Q: The target is the LexA repressor DNA-binding domain-containing protein from Peptoclostridium litorale: MADDVKEYEITSLESQMLEYIRECQQVYCCSPTQREIGCRVDRCVSIVNRHLKKLENAGILKLRGVRRIEVVSASGDRKIRND

The starting nanobody, numbered sequentially along its chain: QVQLQESGGGLVQAGGSLRLSCAASGGFSNFMSLAWFRQAPGKAREFAAGIDTFTGATDYEDSVKGRFTISRDNAKNTMYLQMNSLKPEDTAVYYCAATNKWSRRVRQPVSFYSYWGKGTQVTVSS

Predicted structure:
């Protein structure tokens, strides 16, 4: 059965990155920089950027610029669905 | 090694309430999606309620909407299902489920979830 809903398996590192992004948005009302994410998860900026791009390609995030990481709604469904 | 454990099931009169709990041995921080499924006698395991841990978005099976509330307490590493206005047709074994997979939809089939509890019996008498 073909499923047109895309899924992505989150790694432990990516989970930590997402948790920090959510925390910053909820507590400070802004997104962290990629360098700040790197400090939080103990990784260099290049590794952080690579994973952020994977998350964007999966549709979890949109990278809009410095301190502008947009969280995509989990309930955003297609208008045409067949099960 | 992650293990899920449900509690709070039991026998209740129609119109009553129960709160189910699900604890994860390693906590829920590594999971992107959590859900409760239920299986009535002689029926398939079906989605009841779900939550996306990243956005907090929820979804519910139509027959429980407005009566059931899924929630999560990160400090206690516990997911809850508050069940109000219970009906005899809610009688089932309730399972908590979790996955590190992400998808745009909160409501997902059984095959989406990687980790399962053993289930807790809820019986609603008329």
């Amino acid at each position: 059965m073909a499923d047109d809903v895309k899924e992505y398996e989150i790694t432990s590192l990516e989970s930590q990155m997402l948790e920090y992004i959510r925390e910053c948005q909820q507590v400070y009302c802004c997104s962290p920089t990629q360098r700040e994410i790197g400090c939080r998860v103990d990784r260099c900026v290049s590794i952080v950027n690579r994973h952020l791009k994977k998350l964007e390609n999966a549709g979890i995030l949109k990278l809009r610029g410095v301190r502008r990481i947009e969280v995509v709604s989990a309930s955003g469904d297609r208008k045409i669905r067949n099960d | 090694q992650v293990q899920l454990q449900e509690s709070g099931g039991g026998l209740v009169q129609a119109g009553g309430s129960l709160r189910l709990s699900c604890a994860a041995s390693g906590g829920f921080s590594n999971f992107m999606s959590l859900a409760w499924f239920r299986q009535a006698p002689g029926k398939a395991r079906e989605f009841a309620a779900g939550i996306d841990t990243f956005t907090g978005a929820t979804d519910y099976e139509d027959s429980v909407k407005g009566r059931f509330t899924i929630s999560r307490d990160n400090a206690k590493n516990t997911m809850y299902l508050q069940m109000n206005s219970l009906k005899p047709e809610d009688t089932a074994v309730y399972y908590c489920a979790a996955t590190n997979k992400w998808s745009r939809r909160v409501r997902q089939p059984v095959s989406f979830y990687s980790y399962w509890g053993k289930g807790t019996q809820v019986t609603v008498s008329s």

A: Every structure and change in binding described here is a prediction, not a measurement.

Q: What happens with N30D in CDR1, plus N100R and W102Y in CDR3?

A: The variant is predicted to bind more weakly. Neither it nor the starting design settles into a reliable pose, so contacts cannot say why.

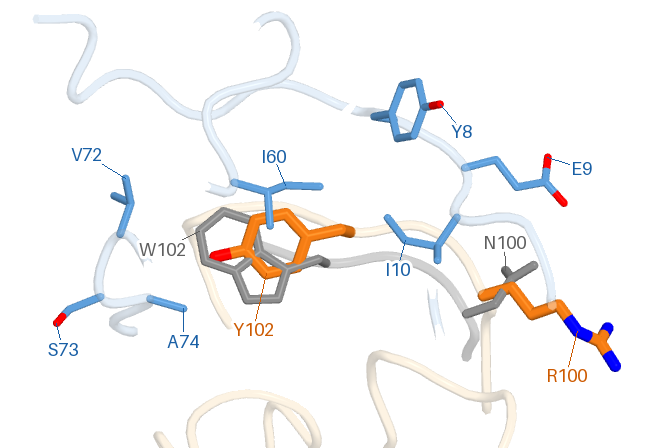
W102Y and N100R with target Y8, E9 and I60, showing old side chains in gray, new ones in orange and target residues in blue. These views use one predicted model apiece and draw its polar contacts as dashes; the text counts only contacts that most of the models share.

Q: And N100R and W102Y with R105Y, all in CDR3?

A: Predicted affinity decreases again. The placement remains uncertain, and the starting design stays the parent.

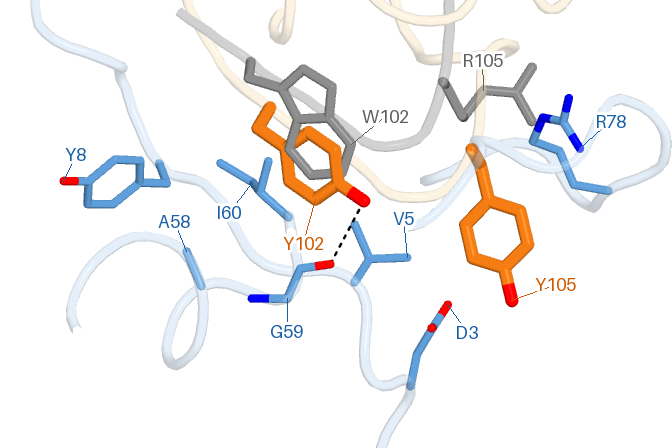
W102Y and R105Y with target D3, Y8 and I60.

Q: What about F54W in CDR2?

A: It is predicted to bind more tightly and becomes the parent. A defined pose emerges, with W54 nestled against target L18, I21, R22, I60 and V71 and hydrogen bonded to the I60 backbone. Tryptophan probably suits this largely hydrophobic patch because it offers a broader ring than phenylalanine and an NH that can donate a hydrogen bond.

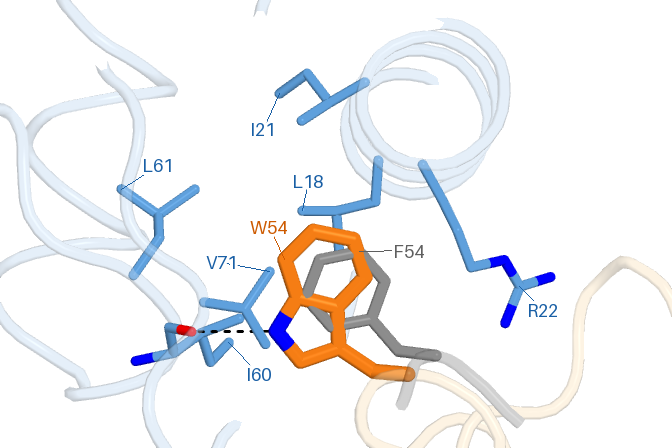
F54W with target L18, I21, R22, I60 and V71.

Q: How do S29R, A57G and S103T, one in each CDR, fare together?

A: Predicted binding is about the same, so the parent stays. R29 only grazes target S15, as serine did, G57 gives up a faint touch on target A74, and T103 sits more loosely against target E7. Binder W54 gains a backbone hydrogen bond to target R22, while binder V106 loses one to target S75.

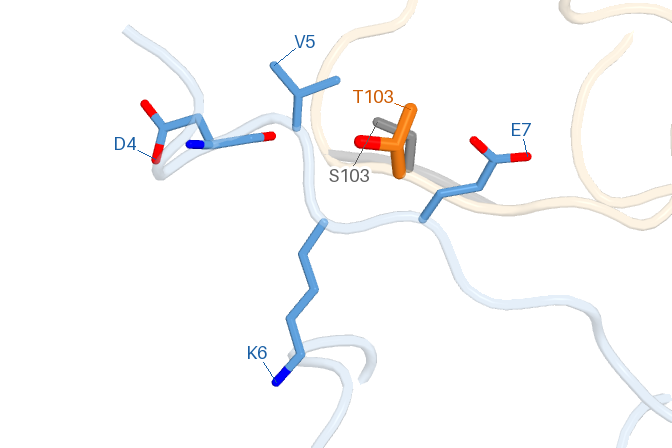
S103T with target V5, K6 and E7.

Q: And S103T alone?

A: Predicted affinity hardly moves, and the swap is not kept. Serine rests against target E7, whereas threonine hydrogen bonds to the target's K6 backbone. Either small hydroxyl side chain seems acceptable.

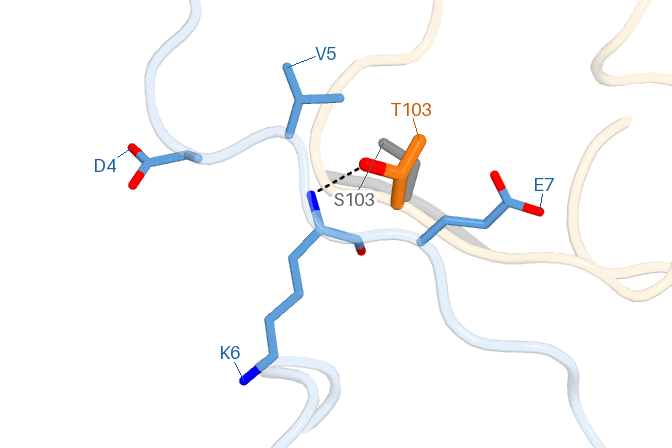
S103T with target D4, V5, K6 and E7.

Q: What does K101Q in CDR3 do?

A: This variant is predicted to bind worse and is dropped. The parent's K101 forms a salt bridge with target E7 and lies against E9. With neutral glutamine there is no dependable pose, suggesting that a long, positive side chain suits this acidic stretch.

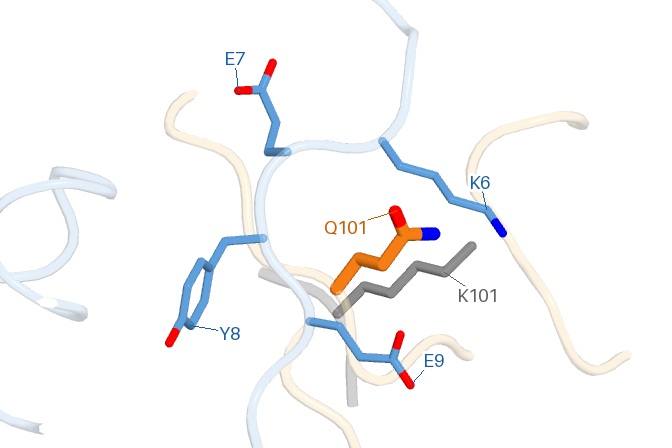
K101Q with target E7, Y8 and E9.

Q: What about A57G by itself?

A: Predicted binding is essentially unchanged, as is the parent. Alanine only brushes target A74 and glycine makes no lasting contact, so the methyl group appears to contribute little.

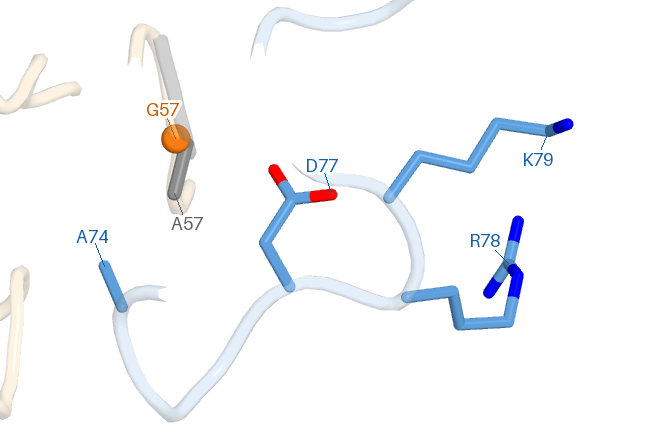
A57G with target A74 and D77.

Q: Suppose A57G comes with S33N in CDR1 and T55Q in CDR2?

A: Predicted affinity increases greatly, and all three swaps enter the parent. T55 lay against target S73, while the longer Q55 also reaches V71 and hydrogen bonds to Q25. Position 33 makes no sustained contact either way, and G57 skims target A74. Elsewhere, binder W54 gains a hydrogen bond to the target's V72 backbone and binder V106 meets A74, though binder N100 loses a bond to the I10 backbone. Glutamine's reach is a plausible cause, but the gain belongs to the combination.

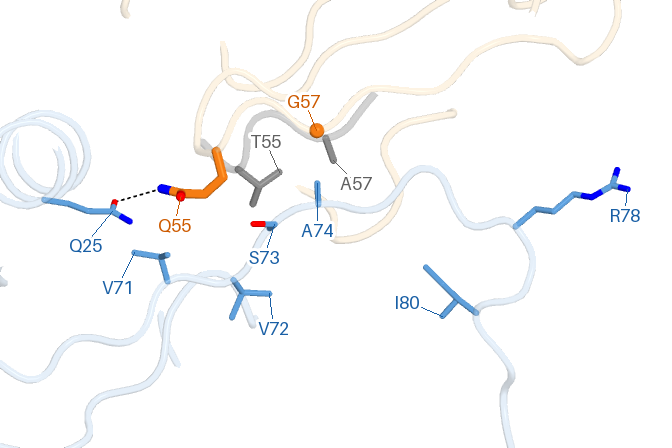
T55Q and A57G with target Q25, V71, S73 and A74.

Q: What comes of W54M?

A: It is predicted to bind far more weakly, so W54 stays. Methionine still touches target L18, R22 and V71, but loses I21, I60 and the hydrogen bonds to the I60 and V72 backbones. Binder M32 also leaves target L18. New bonds involving target R22 and V71 apparently cannot replace a broad ring with a hydrogen-bond donor.

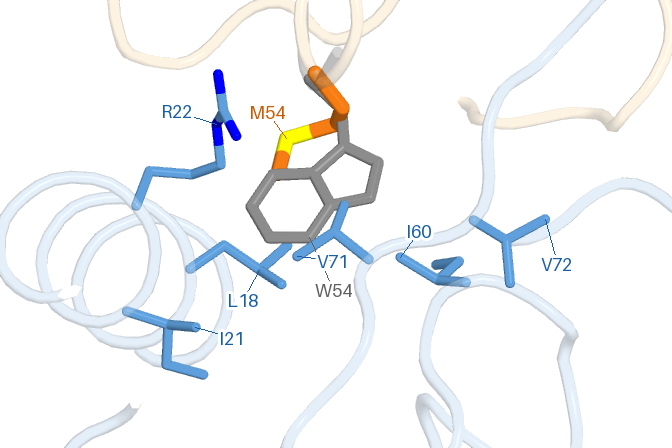
W54M with target L18, I21, R22, I60 and V71.

Q: And N100R with V106I in CDR3?

A: The pair is predicted to bind better and is carried forward. R100 keeps asparagine's contact with target E9 and its backbone pairing with I10, and adds a salt bridge to E9. I106, like valine, sits against target A74 and S75 and pairs with the S75 backbone. Binder W102 loses contact with target I10. The added charge pairing is a likely benefit, though neither swap is tested alone.

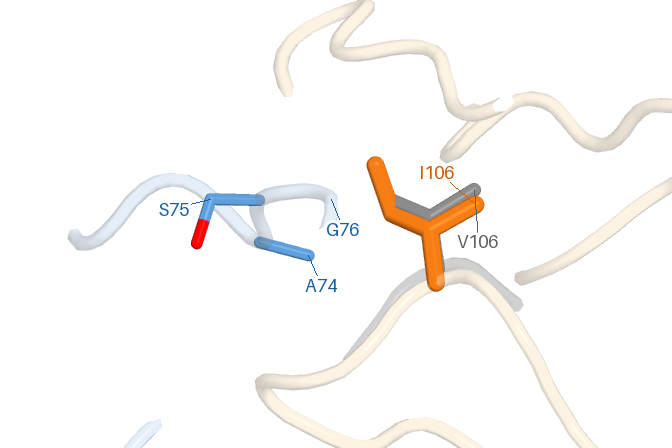
V106I with target A74, S75 and G76.

Q: How about W54N, R100L and S103V?

A: Predicted affinity decreases sharply, and the parent stands. N54 retains the hydrogen bonds to the target's I60 and V72 backbones and adds one to R22, but of the nonpolar contacts only V71 survives. L100 loses the salt bridge to target E9, and V103 trades a bond to the target's K6 backbone for contact with V5 and E7. Binder R105 also loses its salt bridge to target D3. The blame cannot be divided, but hydrogen bonds at 54 seem insufficient to hold the interface.

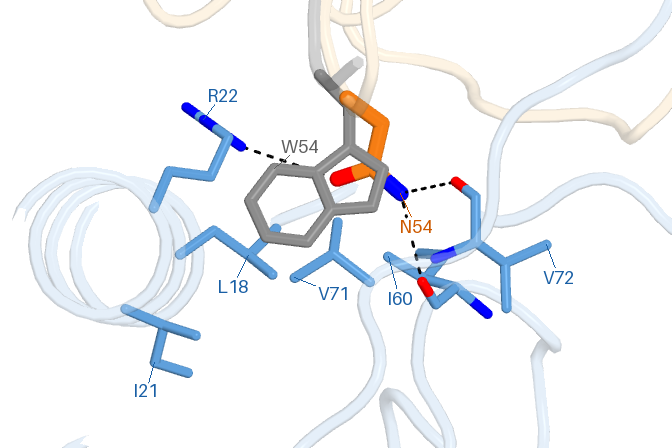
W54N with target L18, I21, R22, I60 and V72.

Q: What follows from Q55S, W102F and I106V?

A: This combination is predicted to bind much worse and is set aside. S55 loses target V71, though it bonds to the A74 backbone. F102 keeps its backbone pairing with target Y8 and its contact with G59 and I60, but no longer reaches A74. V106 lets go of target S75, and binder W54 loses its bond to target V72. Every swap shrinks a side chain, which may loosen the fit along the target's V71 to S75 stretch.

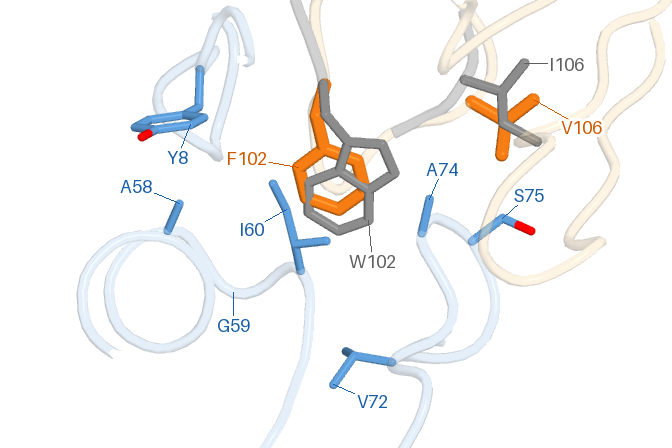
W102F and I106V with target Y8, I60, A74 and S75.

Q: What does G57Y in CDR2 do?

A: Predicted affinity decreases steeply, so glycine stays. Tyrosine makes more contact, lying against target S73, A74 and K79, but binder W54 loses its bond to target V72, binder I106 its pairing with S75, and binder D59 its contact with G76. Since alanine and glycine are about equivalent here, the bulky ring probably displaces this target segment.

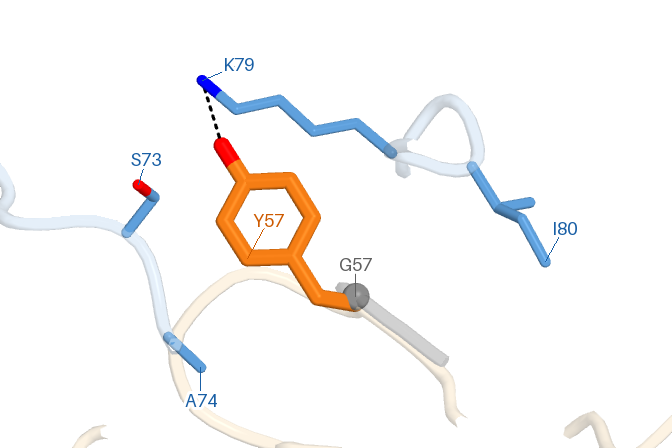
G57Y with target S73, A74 and K79.

Q: And W102F with R105K?

A: The variant is predicted to bind far more weakly and is not kept. F102 holds on to target Y8 and I60 but loses G59 and A74. Lysine, though still positive, does not reproduce R105's salt bridge to target D3. Binder W54 also slips from target I21 and V72. Either swap could be responsible.

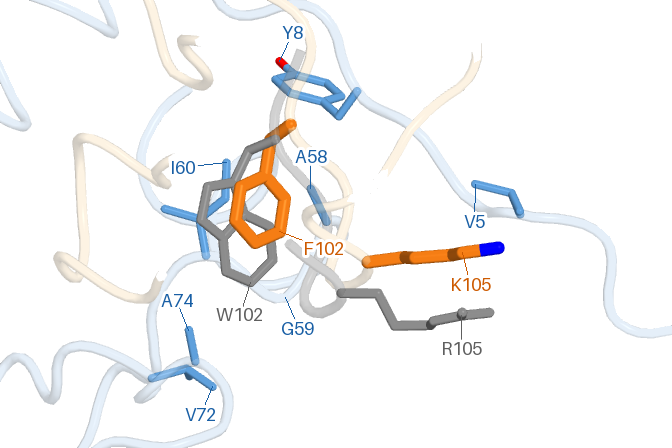
W102F and R105K with target Y8, G59, I60 and A74.

Q: What about R100F and S103I?

A: A large drop in affinity is predicted, leaving the parent in place. F100 keeps the backbone pairing with target I10 and rests against that residue, but loses the E9 salt bridge. I103 contacts target V5, K6 and E7 without serine's hydrogen bond, and binder W54 again loses its bond to target V72. Hydrophobic side chains seem a poor match for this charged stretch, although their separate effects are unknown.

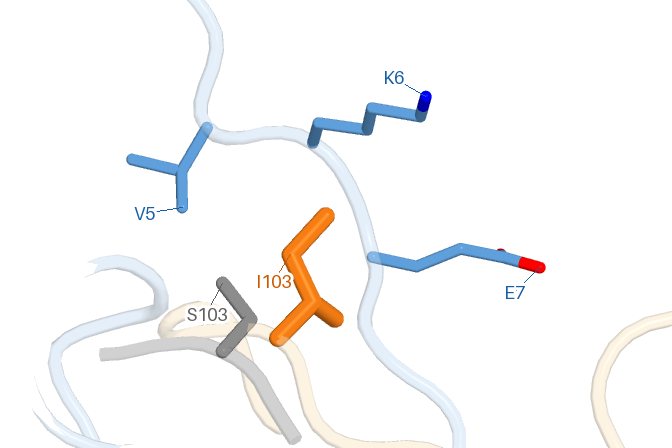
S103I with target V5, K6 and E7.

Q: How does K101P fare?

A: It is predicted to bind much worse and is discarded. Lysine's contacts with target E7 and E9 give way to no clear pose at all. Proline removes the charge and length, and may also distort the backbone between binder R100 and W102, both of which pair with the target's backbone.

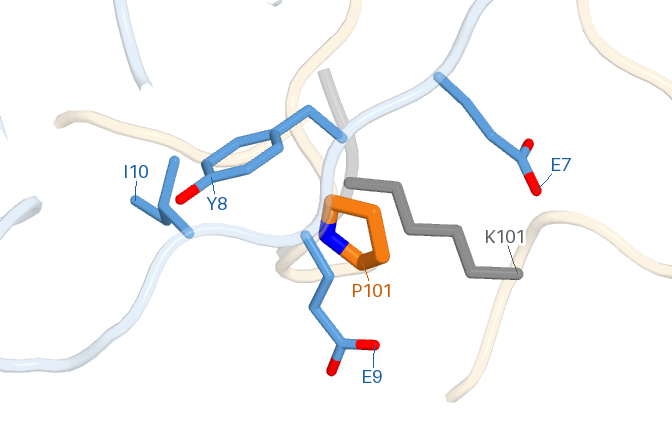
K101P laid onto the parent's pose, with target E7, Y8, E9 and I10.

Q: What about F112N in CDR3?

A: Predicted affinity stays roughly level, and the parent keeps F112. The ring's contact with target E7 becomes a hydrogen bond, while binder K101 loses its salt bridge to E7. The new bond may compensate, and the result suggests that K101's value goes beyond that salt bridge.

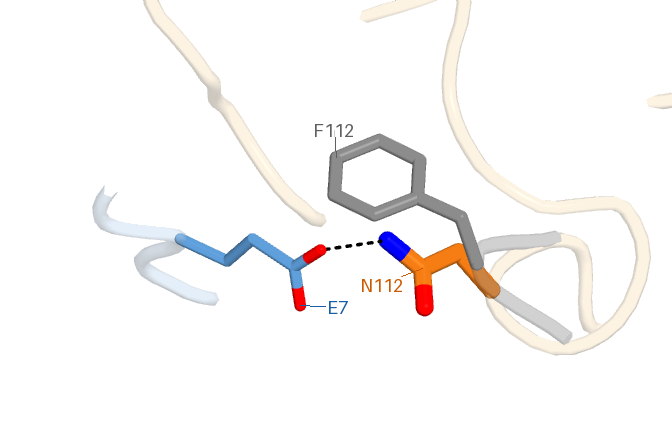
F112N with target E7.

Q: And N30S in CDR1?

A: Little change in binding is predicted, so N30 remains. Asparagine hydrogen bonds to target S15, whereas serine only brushes I10 and S15. That bond appears dispensable.

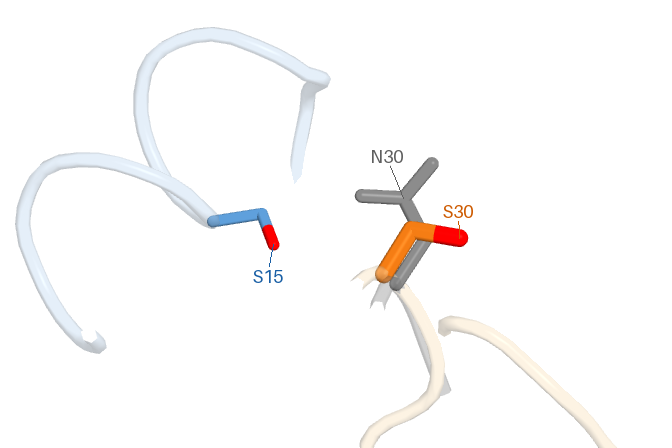
N30S with target S15.

Q: What do W102Y and R105Y do in the current parent?

A: Together they are predicted to bind much more weakly and are not adopted. Y102 keeps target Y8 and I60 but loses G59 and A74. Y105 gives up the salt bridge to target D3 and only grazes S75 and R78. Binder W54 loses target I21 and V72, and binder S103 its bond to K6. The pattern resembles W102F with R105K, again without separating the two positions.

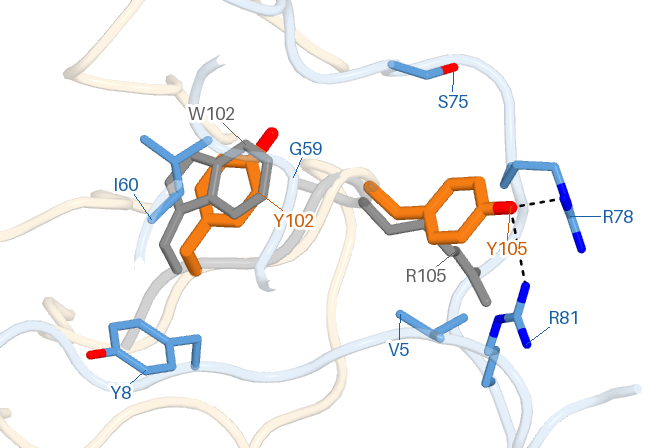
W102Y and R105Y with target Y8, G59, I60, S75 and R78.

Q: Which design comes out best overall?

A: The one carrying S33N, F54W, T55Q, A57G, N100R and V106I. It is predicted to bind far more tightly than the start, with moderate confidence in its interface.

Its sequence is: QVQLQESGGGLVQAGGSLRLSCAASGGFSNFMNLAWFRQAPGKAREFAAGIDTWQGGTDYEDSVKGRFTISRDNAKNTMYLQMNSLKPEDTAVYYCAATRKWSRRIRQPVSFYSYWGKGTQVTVSS

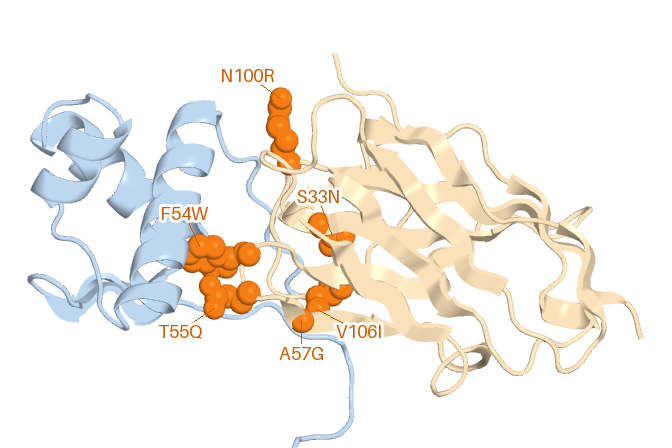
The whole final complex, with the target pale blue, the binder pale orange and side chains that differ from the start as orange spheres.

Q: What does this target want from a binder?

A: The predictions most clearly favor tryptophan at binder position 54, covering target L18, I21, R22, I60 and V71 while hydrogen bonding to the nearby backbone. Phenylalanine and methionine both fall short. Beside it, they favor a small residue at 57 and, less certainly, glutamine at 55.

In CDR3, they favor positive side chains facing the target's acidic N-terminal stretch: binder R100 at E9, K101 at E7, R104 at D4 and R105 at D3. Only K101 is supported by single swaps. Binder R100 and W102 pair backbones with target I10 and Y8, and binder R104 and I106 with target S75. Tryptophan at 102 also spans target G59, I60 and A74 and seems worth keeping, though it is never changed alone.

Binder positions 30 and 112 tolerate the polar replacements tried, and 103 accepts serine or threonine. The predictions argue against bulk at 57, glutamine or proline at 101, and hydrophobic residues at 100 and 103 together. Added contacts appear to be a poor trade when they disturb W54 or the backbone pairing.